# Minibinder substitutions against flagellar protein FlgN

The target is flagellar protein FlgN from a Deltaproteobacteria bacterium.

Target sequence: MQQLIGLLERKNLCFRSFNKLCQDFLDDIAKGEAGNLEVFQKRRKGLISVLEQLEFEVSNFLNGMVPDAEIPREVRTKVDLLLREKDSIVKSILDLDLQILAYIDRMKDETIQKLQSLQSGRRTVGAYRSPMDTVEAAEGTKILDHEA

Starting binder sequence: RRRRRRRRRRARKARKEAKAALKELEEAYEESDEEDDDDEDEKEESKDLIKVIKDIIFLFLATKKVLFGDNDDRLYEFFEPDQ

A model of the two together, with the target as the first chain:
């Protein structure tokens, strides 16, 4: 049982680091720094990889458990606390990820506009023809703006 | 639990938005590849940035699996303190 508790504690340490990465990225953006997207990508990818490995190790531990094993109350309480902590951190990460995605979406729009402006003399008026393009242009919805 | 359903609904909405952004980026990248012009250095910088943005959005899509954990239901089943 101590092996499982250790795995869950390491998972929560990784979730706390994940949350901090998201907060630090948003703090850098608030300071007017462009945020280093490559560093953010690499660190986020590394944390996801570690969490996937820890999840695999938890699965292996659970697969080796005997059905109807008697589990002490202290272990049950500790596991419950670790799961509750994880849920709290995940809620925070989801909120931070929404803000980061909104920033990434603005960068996407700016980059696409820059490419289009570099092509403006060549593209002629014909780029706006498809019935699908007409539907998408009419929507123009970034859903976050309507929810605020 | 209701809290898990709310977190899953928020994750589905974010995933839908991320997939739409990826589609937009792919279309812009493909269109830019078709033209030859004198602004190639600025165009190449923008294409490189698109690649990084695509990778980040792809990581957002991959995040769901680690945030919600494949084993959470099993852990609650084995270790529920009240039952």
């Amino acid at each position: 049982m101590q092996q499982l508790i250790g795995l869950l504690e390491r998972k929560n340490l990784c979730f706390r680091s994940f949350n901090k990465l998201c907060q630090d990225f948003l703090d850098d953006i608030a300071k007017g720094e462009a945020g280093n997207l490559e560093v953010f990508q690499k660190r986020r990818k590394g944390l996801i990889s570690v969490l996937e490995q820890l999840e695999f190790e938890v699965s292996n531990f659970l697969n080796g458990m005997v059905p109807d094993a008697e589990i002490p109350r202290e272990v049950r309480t500790k596991v419950d606390l670790l799961l509750r902590e994880k849920d709290s951190i995940v809620k925070s990460i989801l909120d931070l990820d929404l803000q980061i995605l909104a920033y990434i979406d603005r960068m996407k729009d700016e980059t696409i506009q820059k490419l289009q402006s570099l092509q403006s003399g060549r593209r002629t008026v014909g780029a706006y023809r498809s019935p699908m393009d007409t539907v998408e242009a009419a929507e123009g919805t970034k859903i976050l703006d309507h929810e605020a | 639990r209701r809290r898990r359903r709310r977190r899953r609904r928020r994750a589905r909405k974010a995933r839908k938005e991320a997939k739409a952004a990826l589609k937009e980026l792919e279309e812009a990248y493909e269109e830019s590849d078709e033209e030859d012009d004198d602004d190639e250095d600025e165009k190449e910088e923008s294409k490189d940035l698109i690649k990084v943005i695509k990778d980040i959005i792809f990581l957002f899509l991959a995040t769901k699996k680690v945030l919600f954990g494949d084993n959470d239901d099993r852990l609650y089943e084995f270790f529920e303190p009240d039952q």

All structures and binding effects described here are computed predictions, and none has been measured.

## Design 1: p.Glu77Arg

Problem: Binder Glu77, in helix 3, has no stable contact with the target. What does reversing its charge do?

Solution: The substitution is predicted to be harmless, with no gain over the starting design, which remains the running best. Arg77 also finds no lasting partner.

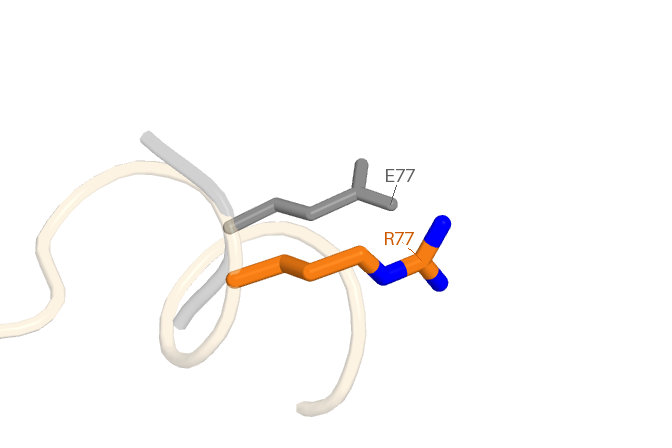
Binder p.Glu77Arg is shown with the old side chain gray and the new one orange; target residues, blue in these close-ups, are too distant to appear here. In every panel, a dashed line is a polar contact in that particular model; the text follows the consensus of the predictions, so the two can differ.

## Design 2: p.Glu17Arg

Problem: Binder Glu17, in helix 1, grazes target Leu101 and Leu144. How does arginine compare?

Solution: Predicted affinity is about the same, so Glu17 stays. Arg17 only brushes target Leu98 and Leu101, and neither charge offers much to these nonpolar neighbors.

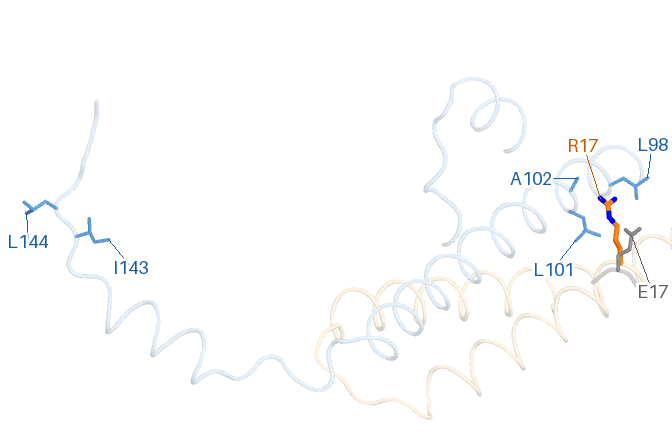
Binder p.Glu17Arg is shown with target Leu98, Leu101, Ala102, Ile143 and Leu144.

## Design 3: p.Arg10Tyr

Problem: Binder Arg10, in helix 1, forms a salt bridge with target Asp95. What happens with an uncharged aromatic side chain?

Solution: Tyrosine is predicted to be tolerated, but does not displace the running best. It rests against target Leu94 and Leu98, perhaps making up for the lost salt bridge with nonpolar contact.

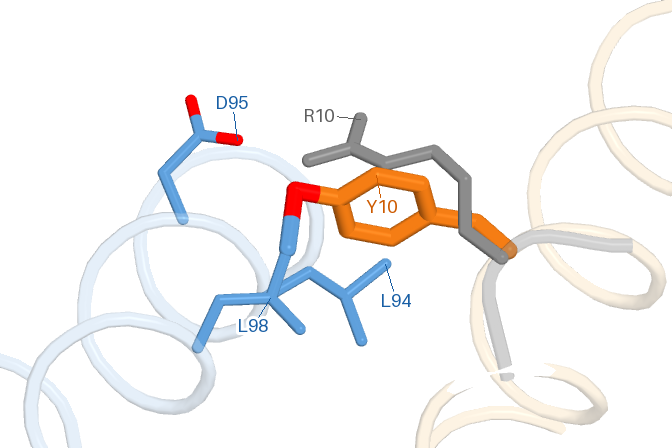
Binder p.Arg10Tyr is shown with target Leu94, Asp95 and Leu98.

## Design 4: p.Asp70Thr

Problem: Binder Asp70, in the loop before helix 3, makes a backbone hydrogen bond to target Glu55. What is the effect of threonine?

Solution: The effect is computed to be neutral, and Asp70 is retained. Thr70 makes the same bond, as expected of an interaction that uses the main chain.

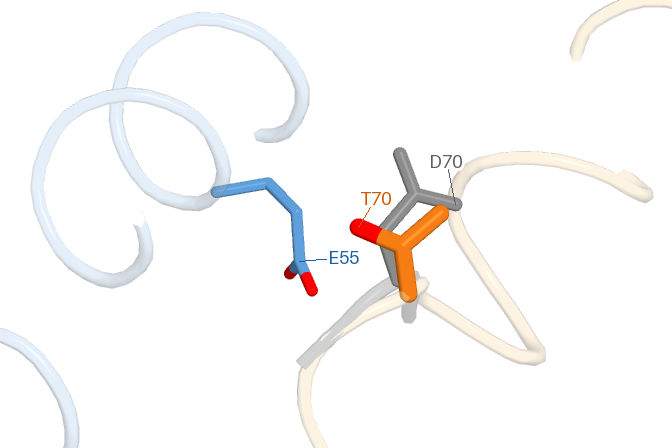
Binder p.Asp70Thr is shown with target Glu55.

## Design 5: p.Phe79Glu

Problem: Binder Phe79, in the C-terminal loop, nestles among target Met1, Leu4, Met65, Ile71, Val75 and Val79. How does an acidic replacement fare?

Solution: It is predicted to be harmless, leaving the running best unchanged. Glu79 gives up the hydrophobic cluster and lies beside the like-charged target Asp80. Binder Phe78, however, picks up target Leu4, Ile71 and Val79, so a neighboring ring may be compensating.

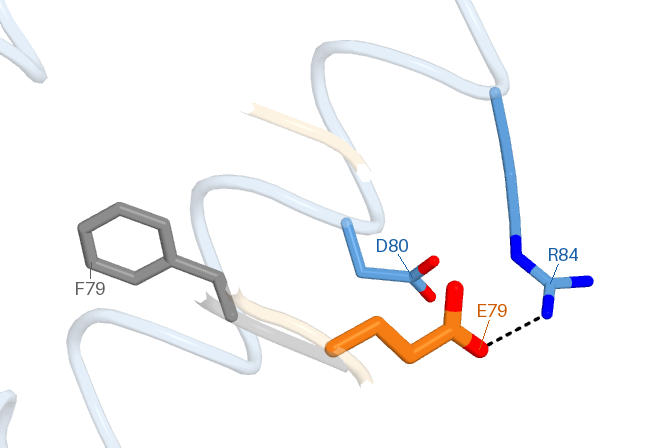
Binder p.Phe79Glu is shown with target Asp80 and Arg84, with the old binder laid onto the new pose.

## Design 6: p.Arg7Leu

Problem: Binder Arg7, in helix 1, touches target Leu94 and forms a salt bridge with target Asp87. What does leucine do here?

Solution: Predicted affinity is essentially unchanged, and Arg7 stays. Leu7 contacts target Asp87, Lys91 and Leu94, suggesting that packing can stand in for the charge pair.

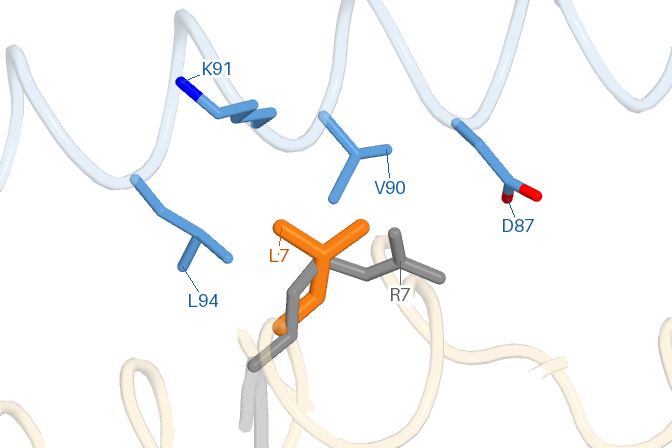
Binder p.Arg7Leu is shown with target Asp87, Val90, Lys91 and Leu94.

## Design 7: p.Glu42Asn and p.Arg74Glu

Problem: Binder Glu42, in helix 2, lies against target Leu118. Binder Arg74, in helix 3, touches target Leu62 and hydrogen-bonds to target Asn63. What follows from changing both?

Solution: The pair is predicted to be tolerated without benefit and is not carried forward. Both leucine contacts survive, while the bond to target Asn63 disappears and so seems dispensable in this combination.

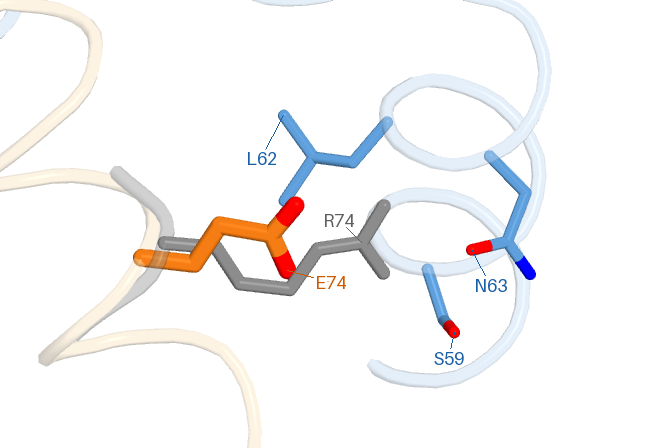
Binder p.Arg74Glu is shown with target Ser59, Leu62 and Asn63.

## Design 8: p.Ile50Ser and p.Glu80Gln

Problem: Binder Ile50, in helix 2, sits against target Thr111. Binder Glu80, in the C-terminal loop, makes a backbone hydrogen bond to target Arg76. How do serine and glutamine compare?

Solution: This design is a far poorer predicted binder and is discarded. Gln80 keeps the backbone bond, but Ser50 loses hold of the target. The binder shifts, and its Glu24 loses a salt bridge to target Lys108. Removing isoleucine's nonpolar bulk is a plausible cause, though neither substitution is tested alone.

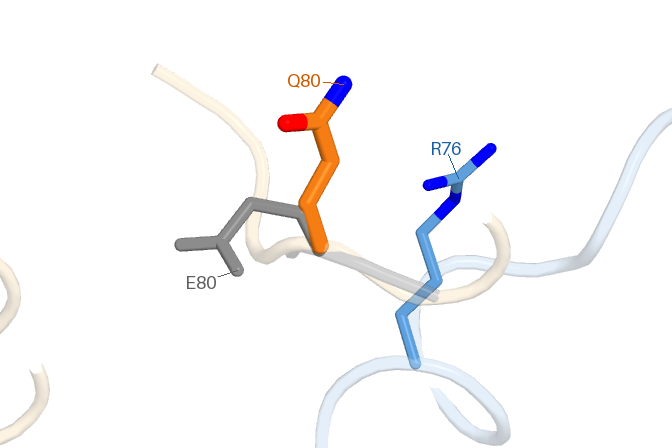
Binder p.Glu80Gln is shown with target Arg76.

## Design 9: p.Thr63His

Problem: Binder Thr63, in helix 2, hydrogen-bonds to target Arg44. What does a histidine ring do in its place?

Solution: Histidine is predicted to be harmful, so Thr63 stays. His63 keeps the hydrogen bond and reaches target Ile48, while binder Leu59 loses contact with target Arg44. A larger, polar side chain may sit poorly in these partly hydrophobic surroundings.

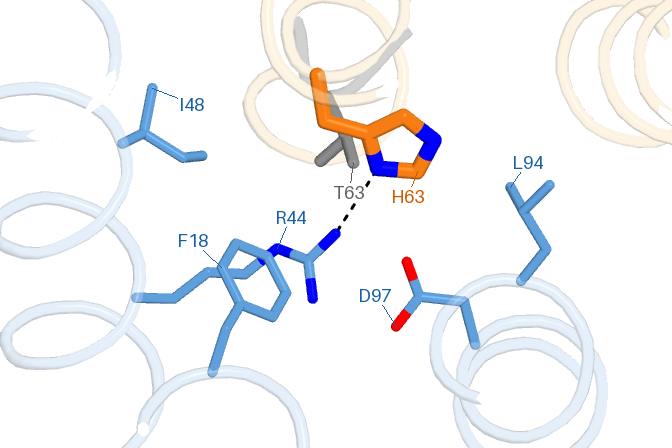
Binder p.Thr63His is shown with target Phe18, Arg44, Ile48, Leu94 and Asp97.

## Design 10: p.Arg10Tyr and p.Thr63Phe

Problem: In the running best, binder Arg10 pairs with target Asp95, and binder Thr63 bonds to target Arg44. What happens when both become aromatic?

Solution: The combination is predicted to be advantageous and becomes the running best. Both polar interactions go. Tyr10 only skims target Leu98, but Phe63 settles among target Phe15, Phe18, Ile48 and Ile93. Since p.Arg10Tyr alone is neutral, the gain probably comes from phenylalanine filling this hydrophobic pocket, although the two could act together.

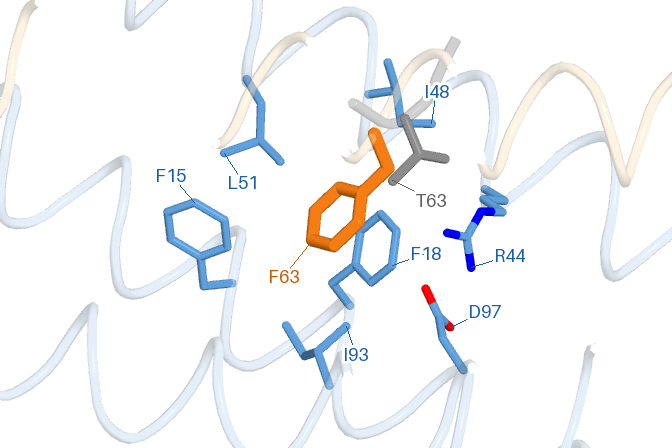
Binder p.Thr63Phe is shown with target Phe15, Phe18, Arg44, Ile48, Leu51, Ile93 and Asp97.

## Design 11: p.Asp55Pro and p.Asp72Arg

Problem: Binder Asp55, in helix 2, contacts target Gln41. Binder Asp72, in helix 3, forms a salt bridge with target Lys86 and lies near target Asp87. How does replacing both aspartates turn out?

Solution: The pair is predicted to be severely damaging and is dropped. Pro55 scarcely reaches target Gln41, and binder Phe63 loses target Phe15. Arg72 swaps partners, pairing with target Asp87 while facing the like charge of target Lys86. Proline lacks the backbone NH that a helix needs and may distort helix 2, but the two effects cannot be separated.

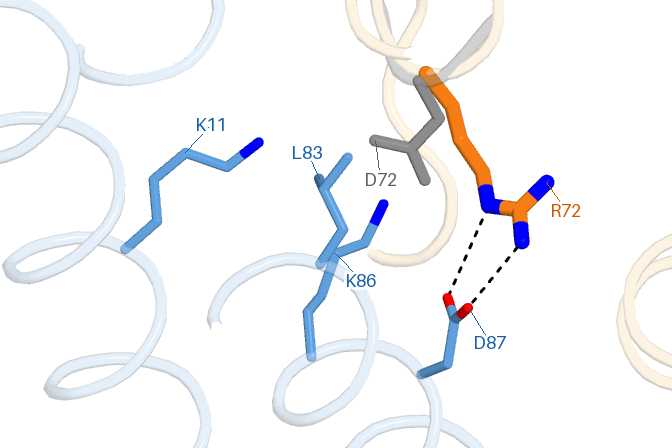
Binder p.Asp72Arg is shown with target Lys11, Leu83, Lys86 and Asp87.

## Design 12: p.Glu77Arg

Problem: Binder Glu77 still has no stable target contact. What does arginine do now that the binder carries Tyr10 and Phe63?

Solution: Predicted affinity is higher, and Arg77 joins the running best. It forms no lasting contact either, so the contacts explain neither the gain nor the difference from design 1. A substitution's predicted effect can evidently vary with its background.

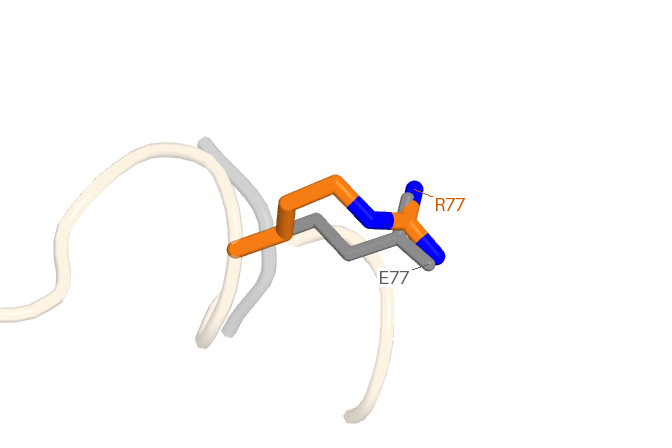
Binder p.Glu77Arg is shown with no target residue close enough to be drawn.

## Design 13: p.Asp70Thr

Problem: Binder Asp70 now touches target Glu55 and forms a salt bridge with target Lys86. How does threonine fare in this setting?

Solution: It is again computed to be neutral and is not adopted. Thr70 keeps the Glu55 contact but loses the salt bridge. That bridge may matter little, or new ones may offset it: binder Arg3 pairs with target Asp87, and binder Glu35 with target Arg122.

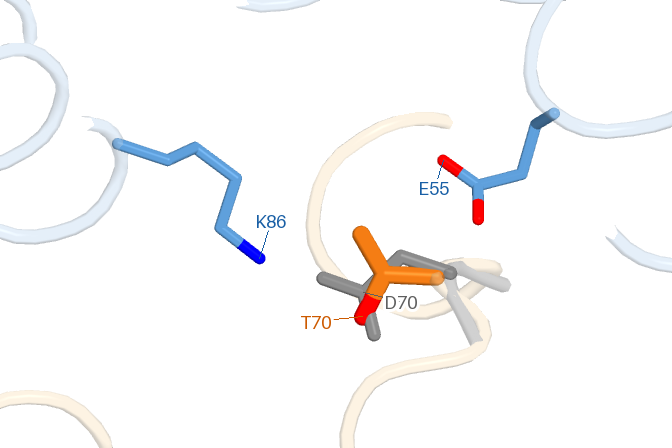
Binder p.Asp70Thr is shown with target Glu55 and Lys86.

## Design 14: p.Ala14Val

Problem: Binder Ala14, in helix 1, makes glancing contact with target Leu101. What does a larger, branched side chain do?

Solution: Valine is predicted to be helpful and enters the running best. Its own contact with Leu101 remains marginal. Elsewhere, binder Asp72 gains packing against target Lys86, and binder Glu17 no longer sits near the like-charged target Asp105. These shifts might contribute, but no clear cause emerges.

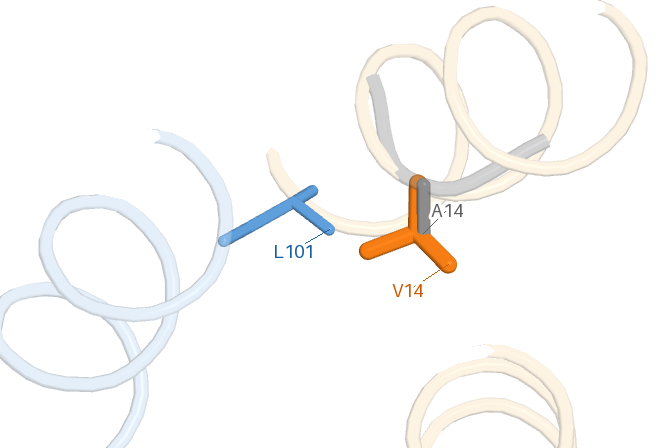
Binder p.Ala14Val is shown with target Leu101.

## Design 15: p.Phe63Tyr

Problem: Binder Phe63 occupies the pocket lined by target Phe15, Phe18, Ile48 and Ile93. What does adding a hydroxyl group do?

Solution: The change is computed to be strongly unfavorable, so Phe63 stays. Tyr63 trades those contacts for target Leu94 and Asp97. It hydrogen-bonds to Asp97, while binder Tyr10 loses its own bond to that residue. Together with the histidine result, this suggests that the pocket suits a wholly nonpolar ring.

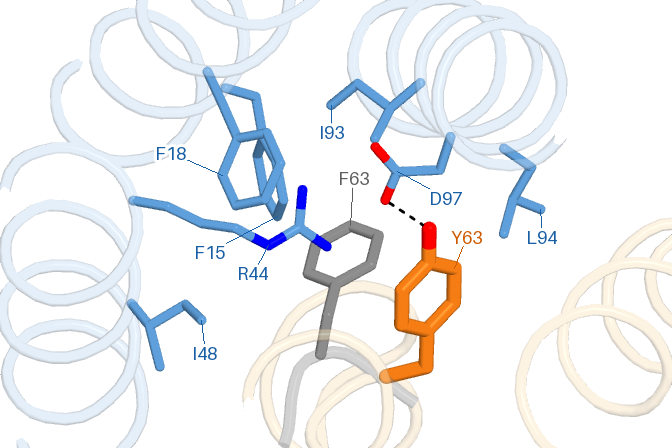
Binder p.Phe63Tyr is shown with target Phe15, Phe18, Arg44, Ile48, Ile93, Leu94 and Asp97.

## Design 16: p.Ile57Leu

Problem: Binder Ile57, in helix 2, lightly touches target Ile104. How does its isomer compare?

Solution: Leucine is predicted to be tolerated, with no advantage, and the running best stands. Leu57 meets Ile104 more fully, but exchanging one aliphatic shape for another seems to matter little here.

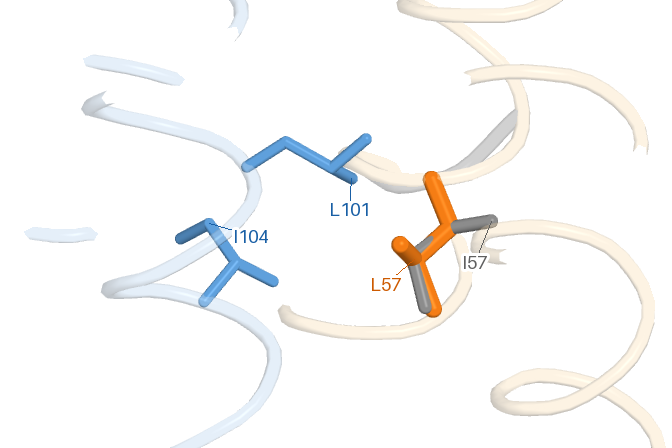
Binder p.Ile57Leu is shown with target Leu101 and Ile104.

## The final design

The overall best is design 14, carrying p.Arg10Tyr, p.Ala14Val, p.Thr63Phe and p.Glu77Arg. It is a far better predicted binder than the starting design, and its interface is modelled with confidence.

Final binder sequence: RRRRRRRRRYARKVRKEAKAALKELEEAYEESDEEDDDDEDEKEESKDLIKVIKDIIFLFLAFKKVLFGDNDDRLYRFFEPDQ

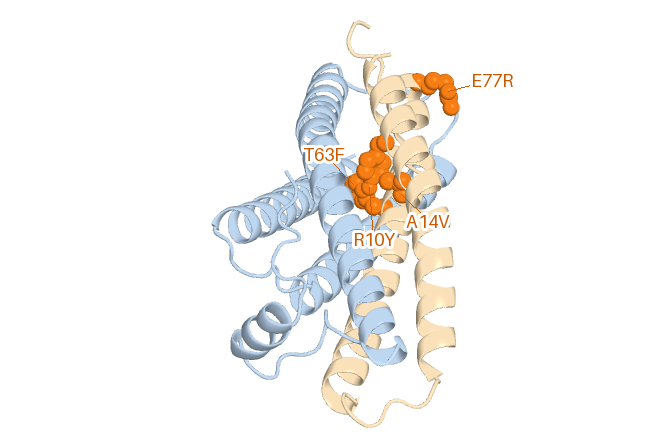
The final complex shows the target in pale blue, the binder in pale orange and the side chains that differ from the start as orange spheres.

## What the predictions favor against FlgN

The predictions favor a nonpolar face along binder helix 2. The clearest preference is phenylalanine at binder position 63, reaching target Phe15, Phe18, Ile48 and Ile93. Binder Ile53, Ile56, Leu59 and Phe60 extend that face across target Leu37, Phe40, Ile48, Ile100, Leu101, Ile104 and Met107, while binder Leu75 covers target Leu4, Val58, Leu62 and Leu83. These supporting positions are never varied, so their importance is inferred from contacts.

On binder helix 1, the favored design has Tyr10, which lies against target Leu94 and Leu98 and hydrogen-bonds to target Asp97. Binder Val14 and Arg77 also raise predicted affinity, though without a clear structural reason. Binder positions 7, 17, 42, 57, 70, 74 and 79 accept the replacements tried, with no predicted gain.

The predictions argue against histidine or tyrosine at binder position 63, even though each makes a hydrogen bond. They also disfavor p.Ile50Ser with p.Glu80Gln, and p.Asp55Pro with p.Asp72Arg. The cautious reading is to keep nonpolar bulk at binder position 50 and to keep proline out of helix 2.